Scientist: Which surface of the target, an acyl-CoA thioester hydrolase from Bacillota, does this antibody Fv cover? Here are the sequences, numbered sequentially along each chain.

Target: MNKIAPYERKVFYYETDKMSIMHHSNYIRIFEETRVHFLAQAGMPFEDIEARGILMPVLSVECSYKRPLTFDEPFAVYPEITGFNGTTLKLSYKIYSRKTGELCVEGSSSHCFTDNDLKPLRTKHNYPDIYALFKEYLGIKTGPET

Starting design: VH: EVQLQESGPSLVKPSQTLSLTCSVTGDYYSRIFWSWIRKFPGNKLEYMGYITRSGETDYHPSLKSRISITRDTSKNQHYLQLSSVTTEDTATYYCANSVVLYWGEGTLVTVSA VL: DIVLTQSPATLSVTPGDSVSLSCRASQSVNKVLHWYQQKSHESPRLLIKYASKLESGIPSRFSGSGSGTDFTLSINSVETEDFGMYFCQQVFKYHYTFGGGTKLEIK

Here is the predicted structure of the unmutated complex.
């Protein structure tokens, strides 16, 4: 199993509002960046999944905002796969400021697997390598917390 | 990166069990899913089955009564056992990574009296 | 299972010729088809992944095309080292399957 590094970058100017605080909607995009980064590190880049005719539509997203991030502030996102049954996938996200060390955002997302016609797929039988990957990472923590 | 090497006896008598080892060197932790494939004298390739790092297996239906794939993660090794062999099991046996992108060097196993 | 049919079974050419090898699938595999070269007493060597992506270290005279059910491996100006067996493989849907191969031989 590969070691998964957190997703790290700085807040971009265009992501902030008039008060130089990251707009709350941008965290949803950061969750996606984190998923793409996770899959590449796990050895199953998102483009390889898509090449096989598999889509992973988002079913839900939740965010809790604890402290703001400001322009040019470095941060790290720690993902965890919190649920996987072969047809649905759940992740959690924790975002820490690298400047202050404080937890700024908590979130979660849920997904399903579909074909290109958005019909549900069960990965265990036809895509056992994808199934094994998510099962292996289920419950594996990547964050600074225990 | 990852290298795979098959080993085991090159000659097996009919009705015996064929036993092979796949030794993996390099980044074993990046691979969760391991395959066995064989190539018959007529150049026909057959996907035999897989084992995951967690130990889950699946086998080709034609082999399911005779095949066993196991692993020892402390040694970075996977094992193939094929029981009750006949001369029709003569083939070159390969281990490979998850979707058969990287192959071992292969080992010829001849089944004859 | 998805059946892959390769044609021709044997292709005899002289060095310098350009050739095309066909792989046809019994149902769509999108672009999830790989091409391998295998010389005598060697393991298969990956040439093309995902129908058209040239593997690192493979000469640019090799190229792949196709999507769905019809796929082609092309070799521009065959070299003496290119003689051997060529296999296609689909990894779109388990069980993963192989074509019967095309033997590329010197005329």
């Amino acid at each position: 199993m590969n070691k998964i590094a957190p997703y790290e970058r700085k807040v971009f100017y265009y992501e902030t509002d008039k008060m130089s605080i990251m707009h709350h909607s941008n965290y949803i995009r950061i969750f996606e960046e984190t998923r793409v980064h996770f899959l590449a590190q796990a050895g199953m880049p998102f483009e390889d999944i898509e090449a096989r005719g598999i889509l992973m539509p988002v079913l839900s997203v939740e965010c809790s905002y604890k402290r703001p991030l400001t322009f040019d502030e470095p941060f790290a996102v720690y993902p965890e796969i919190t649920g996987f049954n072969g047809t649905t996938l759940k992740l959690s996200y924790k975002i820490y400021s690298r400047k202050t060390g404080e937890l700024c955002v908590e979130g979660s997302s849920s997904h399903c697997f579909t074909d290109n016609d958005l019909k549900p797929l069960r990965t265990k039988h036809n895509y056992p390598d994808i199934y094994a990957l998510f099962k292996e990472y289920l419950g594996i923590k990547t964050g600074p917390e225990t | 990166e990852v290298q795979l090497q098959e080993s085991g006896p090159s000659l097996v008598k009919p009705s015996q069990t064929l036993s092979l080892t796949c030794s993996v060197t390099g980044d074993y932790y990046s691979r969760i899913f391991w395959s066995w494939i064989r190539k018959f004298p007529g150049n026909k390739l057959e996907y035999m089955g897989y084992i995951t790092r967690s130990g889950e297996t699946d086998y080709h239906p034609s082999l399911k009564s005779r095949i066993s794939i196991t692993r020892d993660t402390s040694k970075n090794q996977h094992y193939l056992q094929l029981s009750s062999v006949t001369t029709e099991d003569t083939a070159t046996y390969y281990c490979a990574n998850s979707v058969v992108l990287y192959w071992g060097e292969g080992t010829l196993v001849t089944v004859s009296a | 299972d998805i059946v892959l049919t390769q044609s021709p079974a044997t292709l005899s050419v002289t060095p310098g010729d350009s050739v095309s090898l066909s792989c046809r699938a019994s149902q769509s595999v999108n672009k999830v088809l790989h091409w391998y070269q295998q010389k005598s007493h060697e393991s298969p060597r990956l040439l093309i992944k995902y129908a058209s992506k040239l593997e690192s270290g493979i000469p640019s005279r090799f190229s792949g095309s196709g999507s769905g059910t019809d796929f082609t491996l092309s070799i521009n100006s065959v070299e003496t080292e290119d003689f051997g067996m060529y296999f296609c493989q689909q990894v779109f849907k388990y069980h993963y399957t192989f074509g019967g191969g095309t033997k590329l031989e010197i005329k």

Colleague: The light chain covers the target's helical stretch from D48 to R52 and reaches the loop at N126, while the heavy chain lies over the helix from P128 to K135. All structures here, and every verdict on whether a change helps or harms binding, are computed rather than measured.

Scientist: What happens with heavy I32→W, heavy S54→R and light V91→R?

Colleague: Predicted affinity decreases sharply. Originally, heavy I32 in CDR-H1 rests on target A132, heavy S54 in CDR-H2 has no lasting contact, and light V91 in CDR-L3 hydrogen bonds to target R52 through the backbone. The variant cannot be placed reliably. All three side chains grow, so crowding is plausible, but none can be singled out.

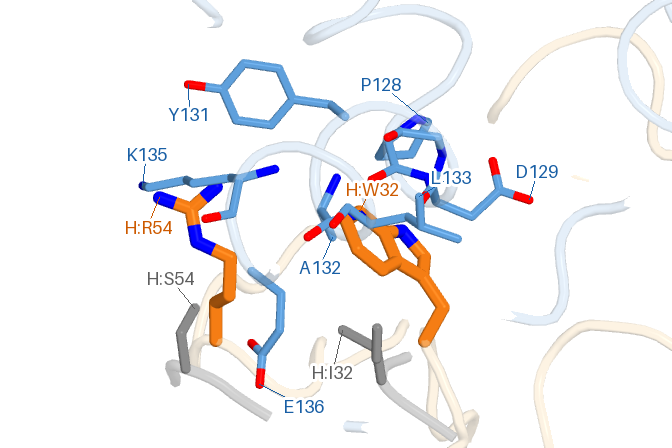
Heavy I32→W and S54→R are overlaid on the earlier pose near target A132, K135 and E136, with old side chains gray, new ones orange and target residues blue. In every panel, a dashed line is a polar contact in that particular model; only those that persist from model to model count as bonds in the text.

Scientist: And light Y96→F alone?

Colleague: It scores above the start and becomes the current lead. This CDR-L3 tyrosine only grazes target R52, P128 and D129, and phenylalanine still grazes R52 and D129. Elsewhere, light Y50 gains a hydrogen bond to target D48, and light F92 a backbone hydrogen bond to R52. Removing a hydroxyl with no clear partner may let the light chain settle better.

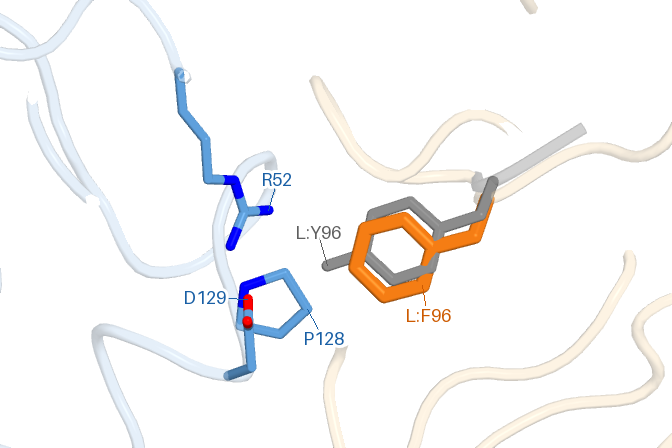
Light Y96→F is shown with target R52, P128 and D129.

Scientist: How does heavy I32→Y compare with that lead?

Colleague: It scores far below. Isoleucine sits against target A132 and E136, whereas tyrosine leaves the binding mode uncertain. As the tryptophan variant also lost its pose, I infer that this spot on the helix has little room for an aromatic ring.

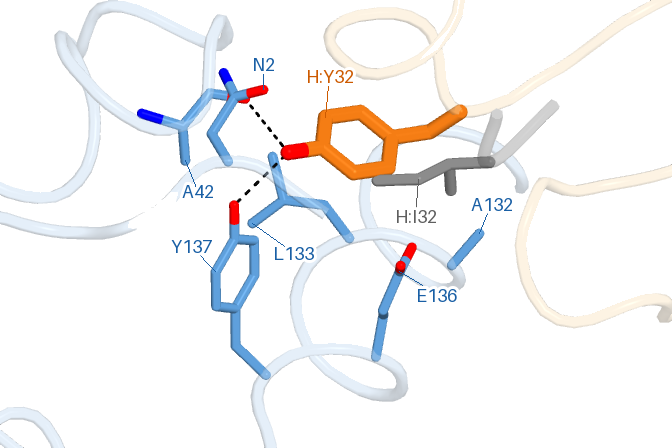
Heavy I32→Y is shown near target A132, L133 and E136.

Scientist: What about heavy S54→N?

Colleague: There is a large decrease in predicted affinity. Serine and asparagine both merely brush target K135, so the local contacts don't explain it. Farther away, light F92 loses its backbone hydrogen bond to target R52 and light V32 leaves A51, which hints at a shift of the whole Fv.

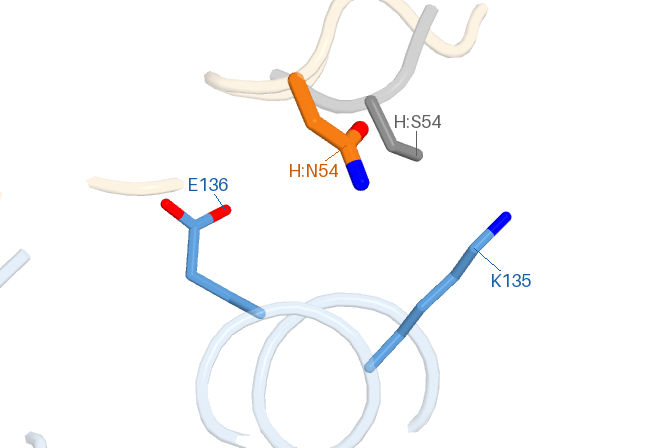
Heavy S54→N is shown beside target K135 and E136.

Scientist: Suppose we combine heavy S30→N, heavy F33→L and light K93→R.

Colleague: That variant scores below the current lead. In CDR-H1, heavy S30 has no steady partner, while asparagine hydrogen bonds to target N2 and the backbone of A42, although heavy Y28 loses touch with N2. Heavy L33 keeps the phenylalanine's contacts with target P128 and D129, and light R93 in CDR-L3 stays against N126. New hydrogen bonds evidently don't guarantee a better design.

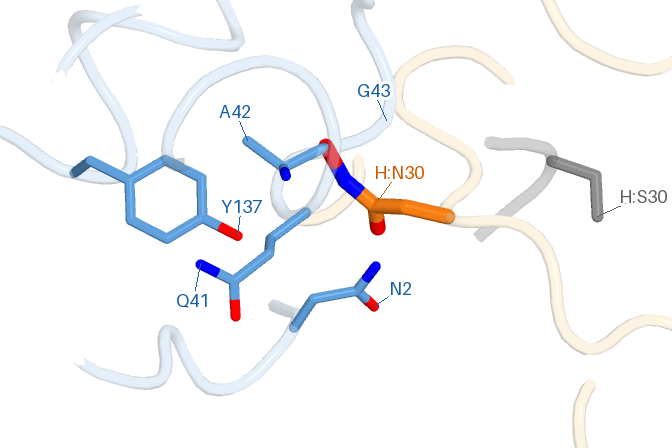
Heavy S30→N is shown near target N2, A42 and G43, with the old binder overlaid on the new pose.

Scientist: Where do heavy Y50→W, light F92→D and light Y94→E take us?

Colleague: Predicted affinity decreases. Heavy position 50, in CDR-H2, still meets target P128. In CDR-L3, light F92 had lain against target R52, while light Y94 had covered N126 and P128 and paired backbones with N126. The acids give that up for hydrogen bonds, light D92 to target Y127 and light E94 to H125. Heavy E56 also loses its salt bridge to target K135. The new polar contacts probably don't repay the lost aromatic packing.

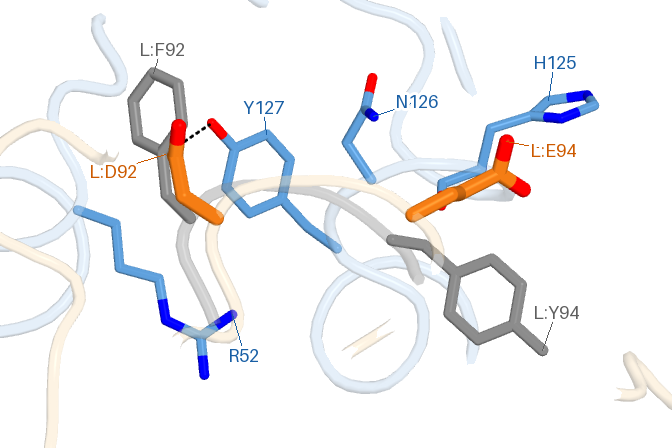
Light F92→D and Y94→E are shown with target R52, H125, N126 and Y127, the old binder overlaid on the new pose.

Scientist: What does heavy Y29→R do?

Colleague: It falls far below the current lead in the scoring. This CDR-H1 tyrosine leans on target N2 and G43, and with arginine no dependable pose emerges. In this lead, the ring may help steady the edge of the interface.

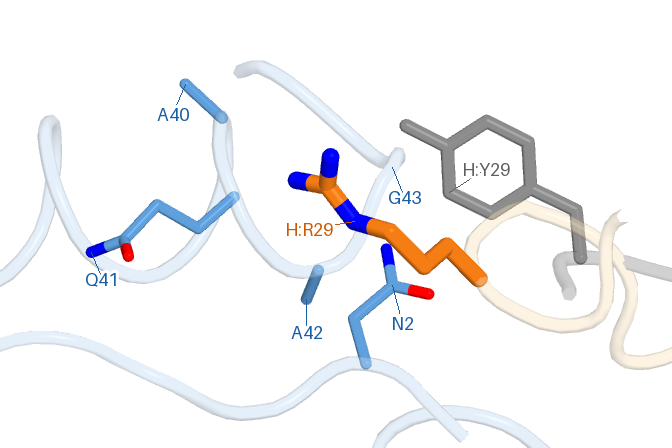
Heavy Y29→R is overlaid on the earlier pose near target N2, A42 and G43.

Scientist: And heavy F33→L by itself?

Colleague: Predicted affinity decreases here too. Leucine still touches target P128 and D129, but light N30 and Y50 lose their hydrogen bonds to target A51 and D48, respectively. A flat ring probably seats better against the proline. This change could account for the earlier decrease when it came with two others.

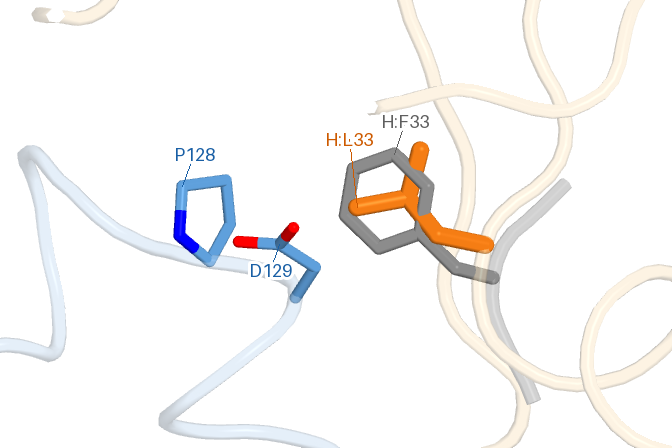
Heavy F33→L is shown against target P128 and D129.

Scientist: Take heavy I32→L with light N30→H and light V32→A.

Colleague: Predicted affinity increases greatly, making this the current lead. Heavy L32 trades target A132 for M1 and keeps E136. In CDR-L1, light H30 gives up the asparagine's hydrogen bond to the backbone of target A51 and lies against R52 and G53. Light A32 stays on R52, and both it and light K31 now form backbone-to-backbone hydrogen bonds with A51. The smaller alanine may let the loop draw closer, though the credit belongs to the set. The gain comes despite losing the heavy E56 salt bridge and the light Y50 hydrogen bond.

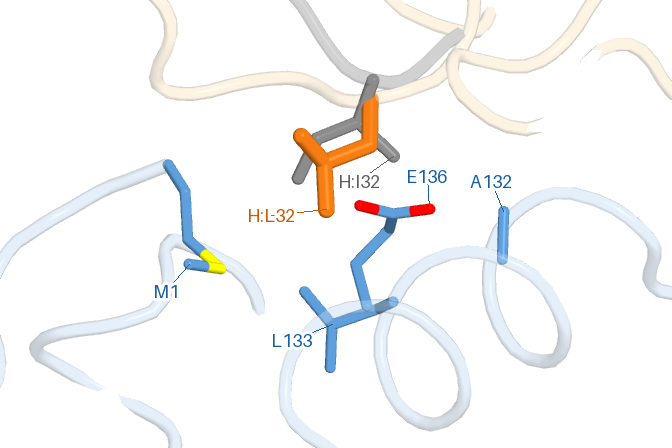
Heavy I32→L is shown with target M1, A132, L133 and E136.

Scientist: From there, what about heavy Y50→F, light F92→W and light Y94→W?

Colleague: The variant scores far below the current lead. Heavy F50 and light W94 preserve their predecessors' contacts. Light W92 spreads beyond target R52 and Y127 to G53, I54 and D115, but loses the backbone hydrogen bond to R52. Meanwhile light H30 comes off R52 and G53, and heavy L32 off E136. The larger ring at light 92 may displace its neighbor, although it isn't tested alone.

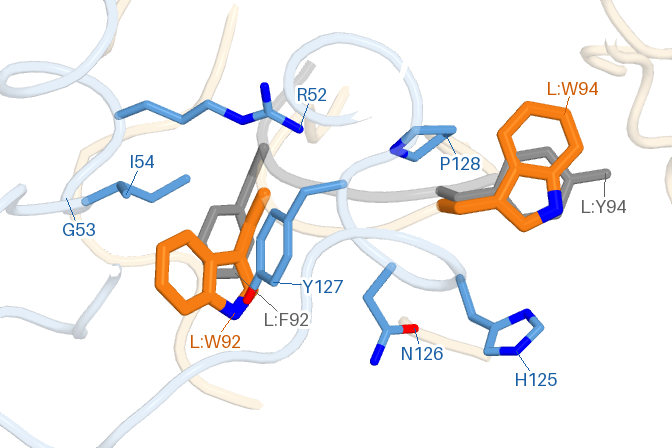
Light F92→W and Y94→W are shown with target R52, G53, I54, N126, Y127 and P128.

Scientist: How about light A32→V, V91→W and F96→W?

Colleague: Predicted affinity decreases steeply. In the lead, light A32 and V91 make backbone hydrogen bonds with target A51 and R52, and light F96 now rests on P128. With all three enlarged, the complex has no trustworthy arrangement. Valine at light 32 was compatible with earlier poses, so I suspect the tryptophans overfill the space.

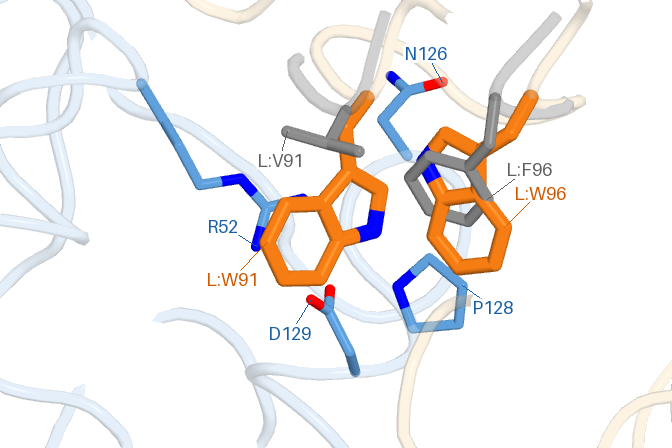
Light F96→W and V91→W are shown near target R52, N126, P128 and D129.

Scientist: And heavy R31→L, heavy Y50→I and light K31→N?

Colleague: Those score far below the lead as well, and where the Fv sits is uncertain. Heavy R31 in CDR-H1 had no persistent contact, heavy Y50 lay on target P128, and light K31 hugged A51. Losing a ring beside the proline is a possible cause, but the changes can't be separated.

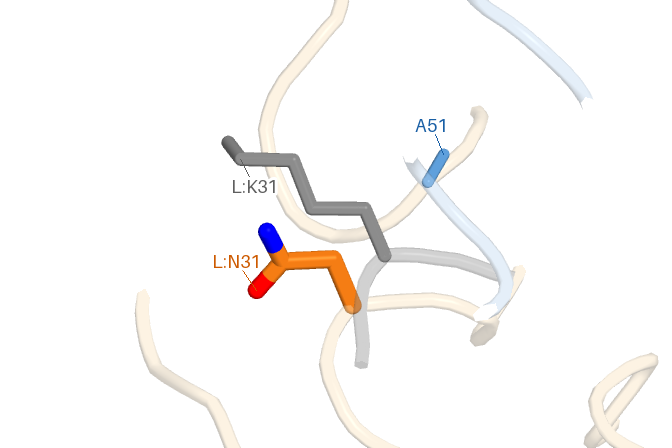
Light K31→N is shown beside target A51.

Scientist: What is the result of heavy F33→N?

Colleague: A large decrease in predicted affinity, with no convincing pose. The phenylalanine covered target P128 and D129. Leucine there kept a pose at some cost, whereas small, polar asparagine does not, suggesting that this site needs a broad nonpolar face.

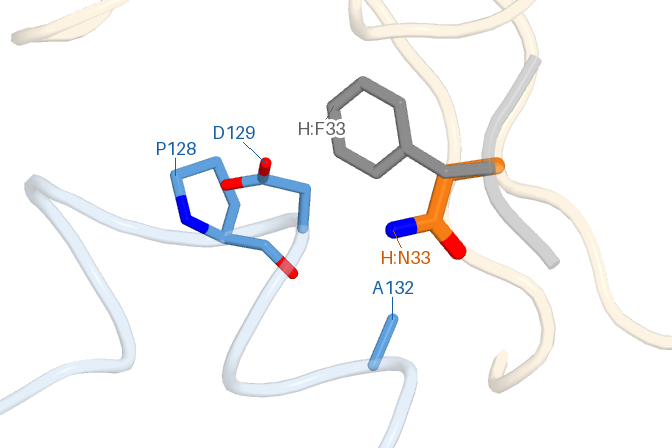
Heavy F33→N is overlaid on the earlier pose near target P128, D129 and A132.

Scientist: Consider heavy S30→T, heavy S54→D and light Y94→D.

Colleague: Together they score far below the current lead. Heavy position 30 remains marginal, and heavy D54 gains a salt bridge to target K135. Light D94, however, only skims target N126, losing the tyrosine's backbone hydrogen bond and its hold on P128. Heavy L32, heavy T52 and light F92 shed contacts too. As with glutamate, an acid at light 94 seems a poor substitute for the ring.

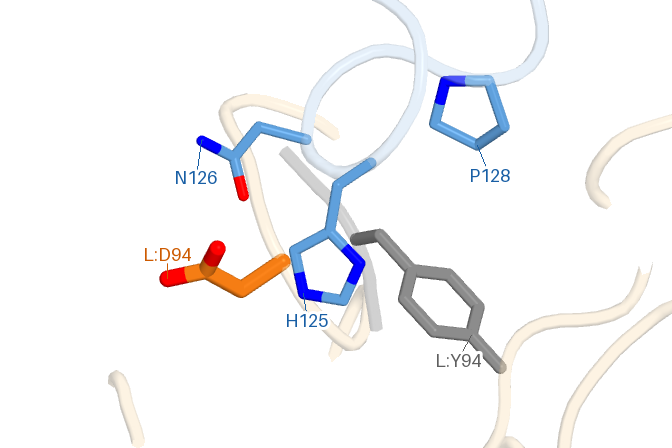
Light Y94→D is shown with target H125, N126 and P128.

Scientist: What about heavy Y29→R, heavy S30→N and light K53→R?

Colleague: Predicted affinity increases, and this becomes the lead. Light K53 in CDR-L2 formed salt bridges with target E47 and D48. Arginine keeps the D48 bridge, stays against E47 and hydrogen bonds to its backbone, which suits its broad, donor-rich tip. Heavy R29 loses the tyrosine's backbone hydrogen bond to target M1, and both it and heavy N30 only graze the target's N-terminus. Heavy Y29→R was very costly alone in an earlier lead, so its effect apparently depends on context. Light R53 is a plausible source of the gain, but isn't isolated.

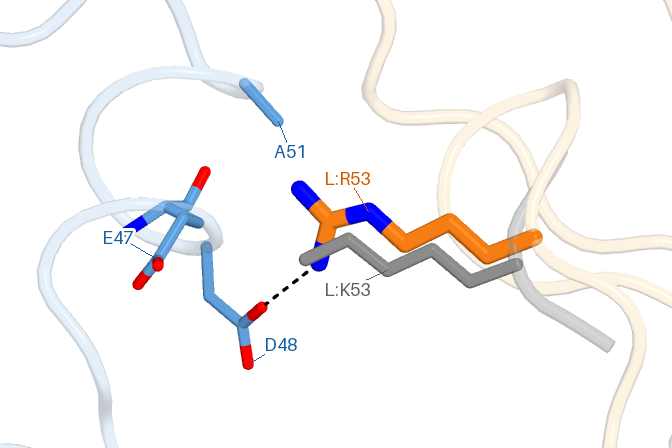
Light K53→R is shown with target E47, D48 and A51.

Scientist: Which design is best overall?

Colleague: That last variant, whose predicted affinity is far above the start's and whose modelled interface is confident. It carries heavy Y29→R, S30→N and I32→L, with light N30→H, V32→A, K53→R and Y96→F.

Final design: VH: EVQLQESGPSLVKPSQTLSLTCSVTGDYRNRLFWSWIRKFPGNKLEYMGYITRSGETDYHPSLKSRISITRDTSKNQHYLQLSSVTTEDTATYYCANSVVLYWGEGTLVTVSA VL: DIVLTQSPATLSVTPGDSVSLSCRASQSVHKALHWYQQKSHESPRLLIKYASRLESGIPSRFSGSGSGTDFTLSINSVETEDFGMYFCQQVFKYHFTFGGGTKLEIK

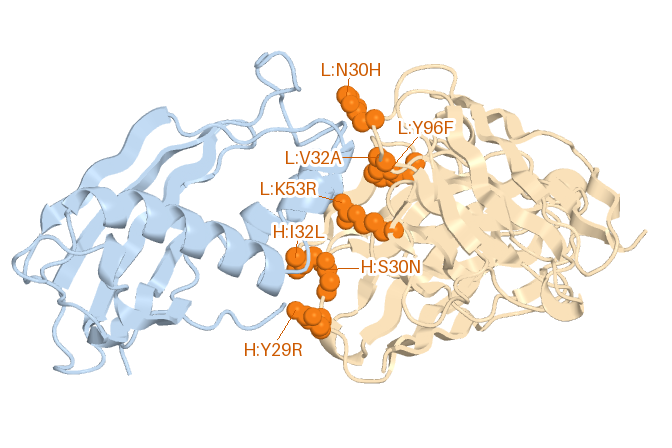
The final complex is shown with the target pale blue, the binder pale orange and side chains that differ from the start as orange spheres.

Scientist: So what does this target want from a binder?

Colleague: The predictions favor aromatic rings around target P128, supplied by heavy F33 and Y50 and light Y94 and F96, with an aliphatic residue such as leucine at heavy 32. Around target A51 and R52, they favor close backbone hydrogen bonding, with small light A32 and V91 flanked by light H30 and F92. A positive side chain at light 53 suits target E47 and D48, and heavy S54 is best kept. They argue against aromatics at heavy 32, smaller residues at heavy 33 and, less certainly because those changes came in groups, tryptophans or acids in CDR-L3. Extra polar contacts do not appear to repay the loss of this close fit.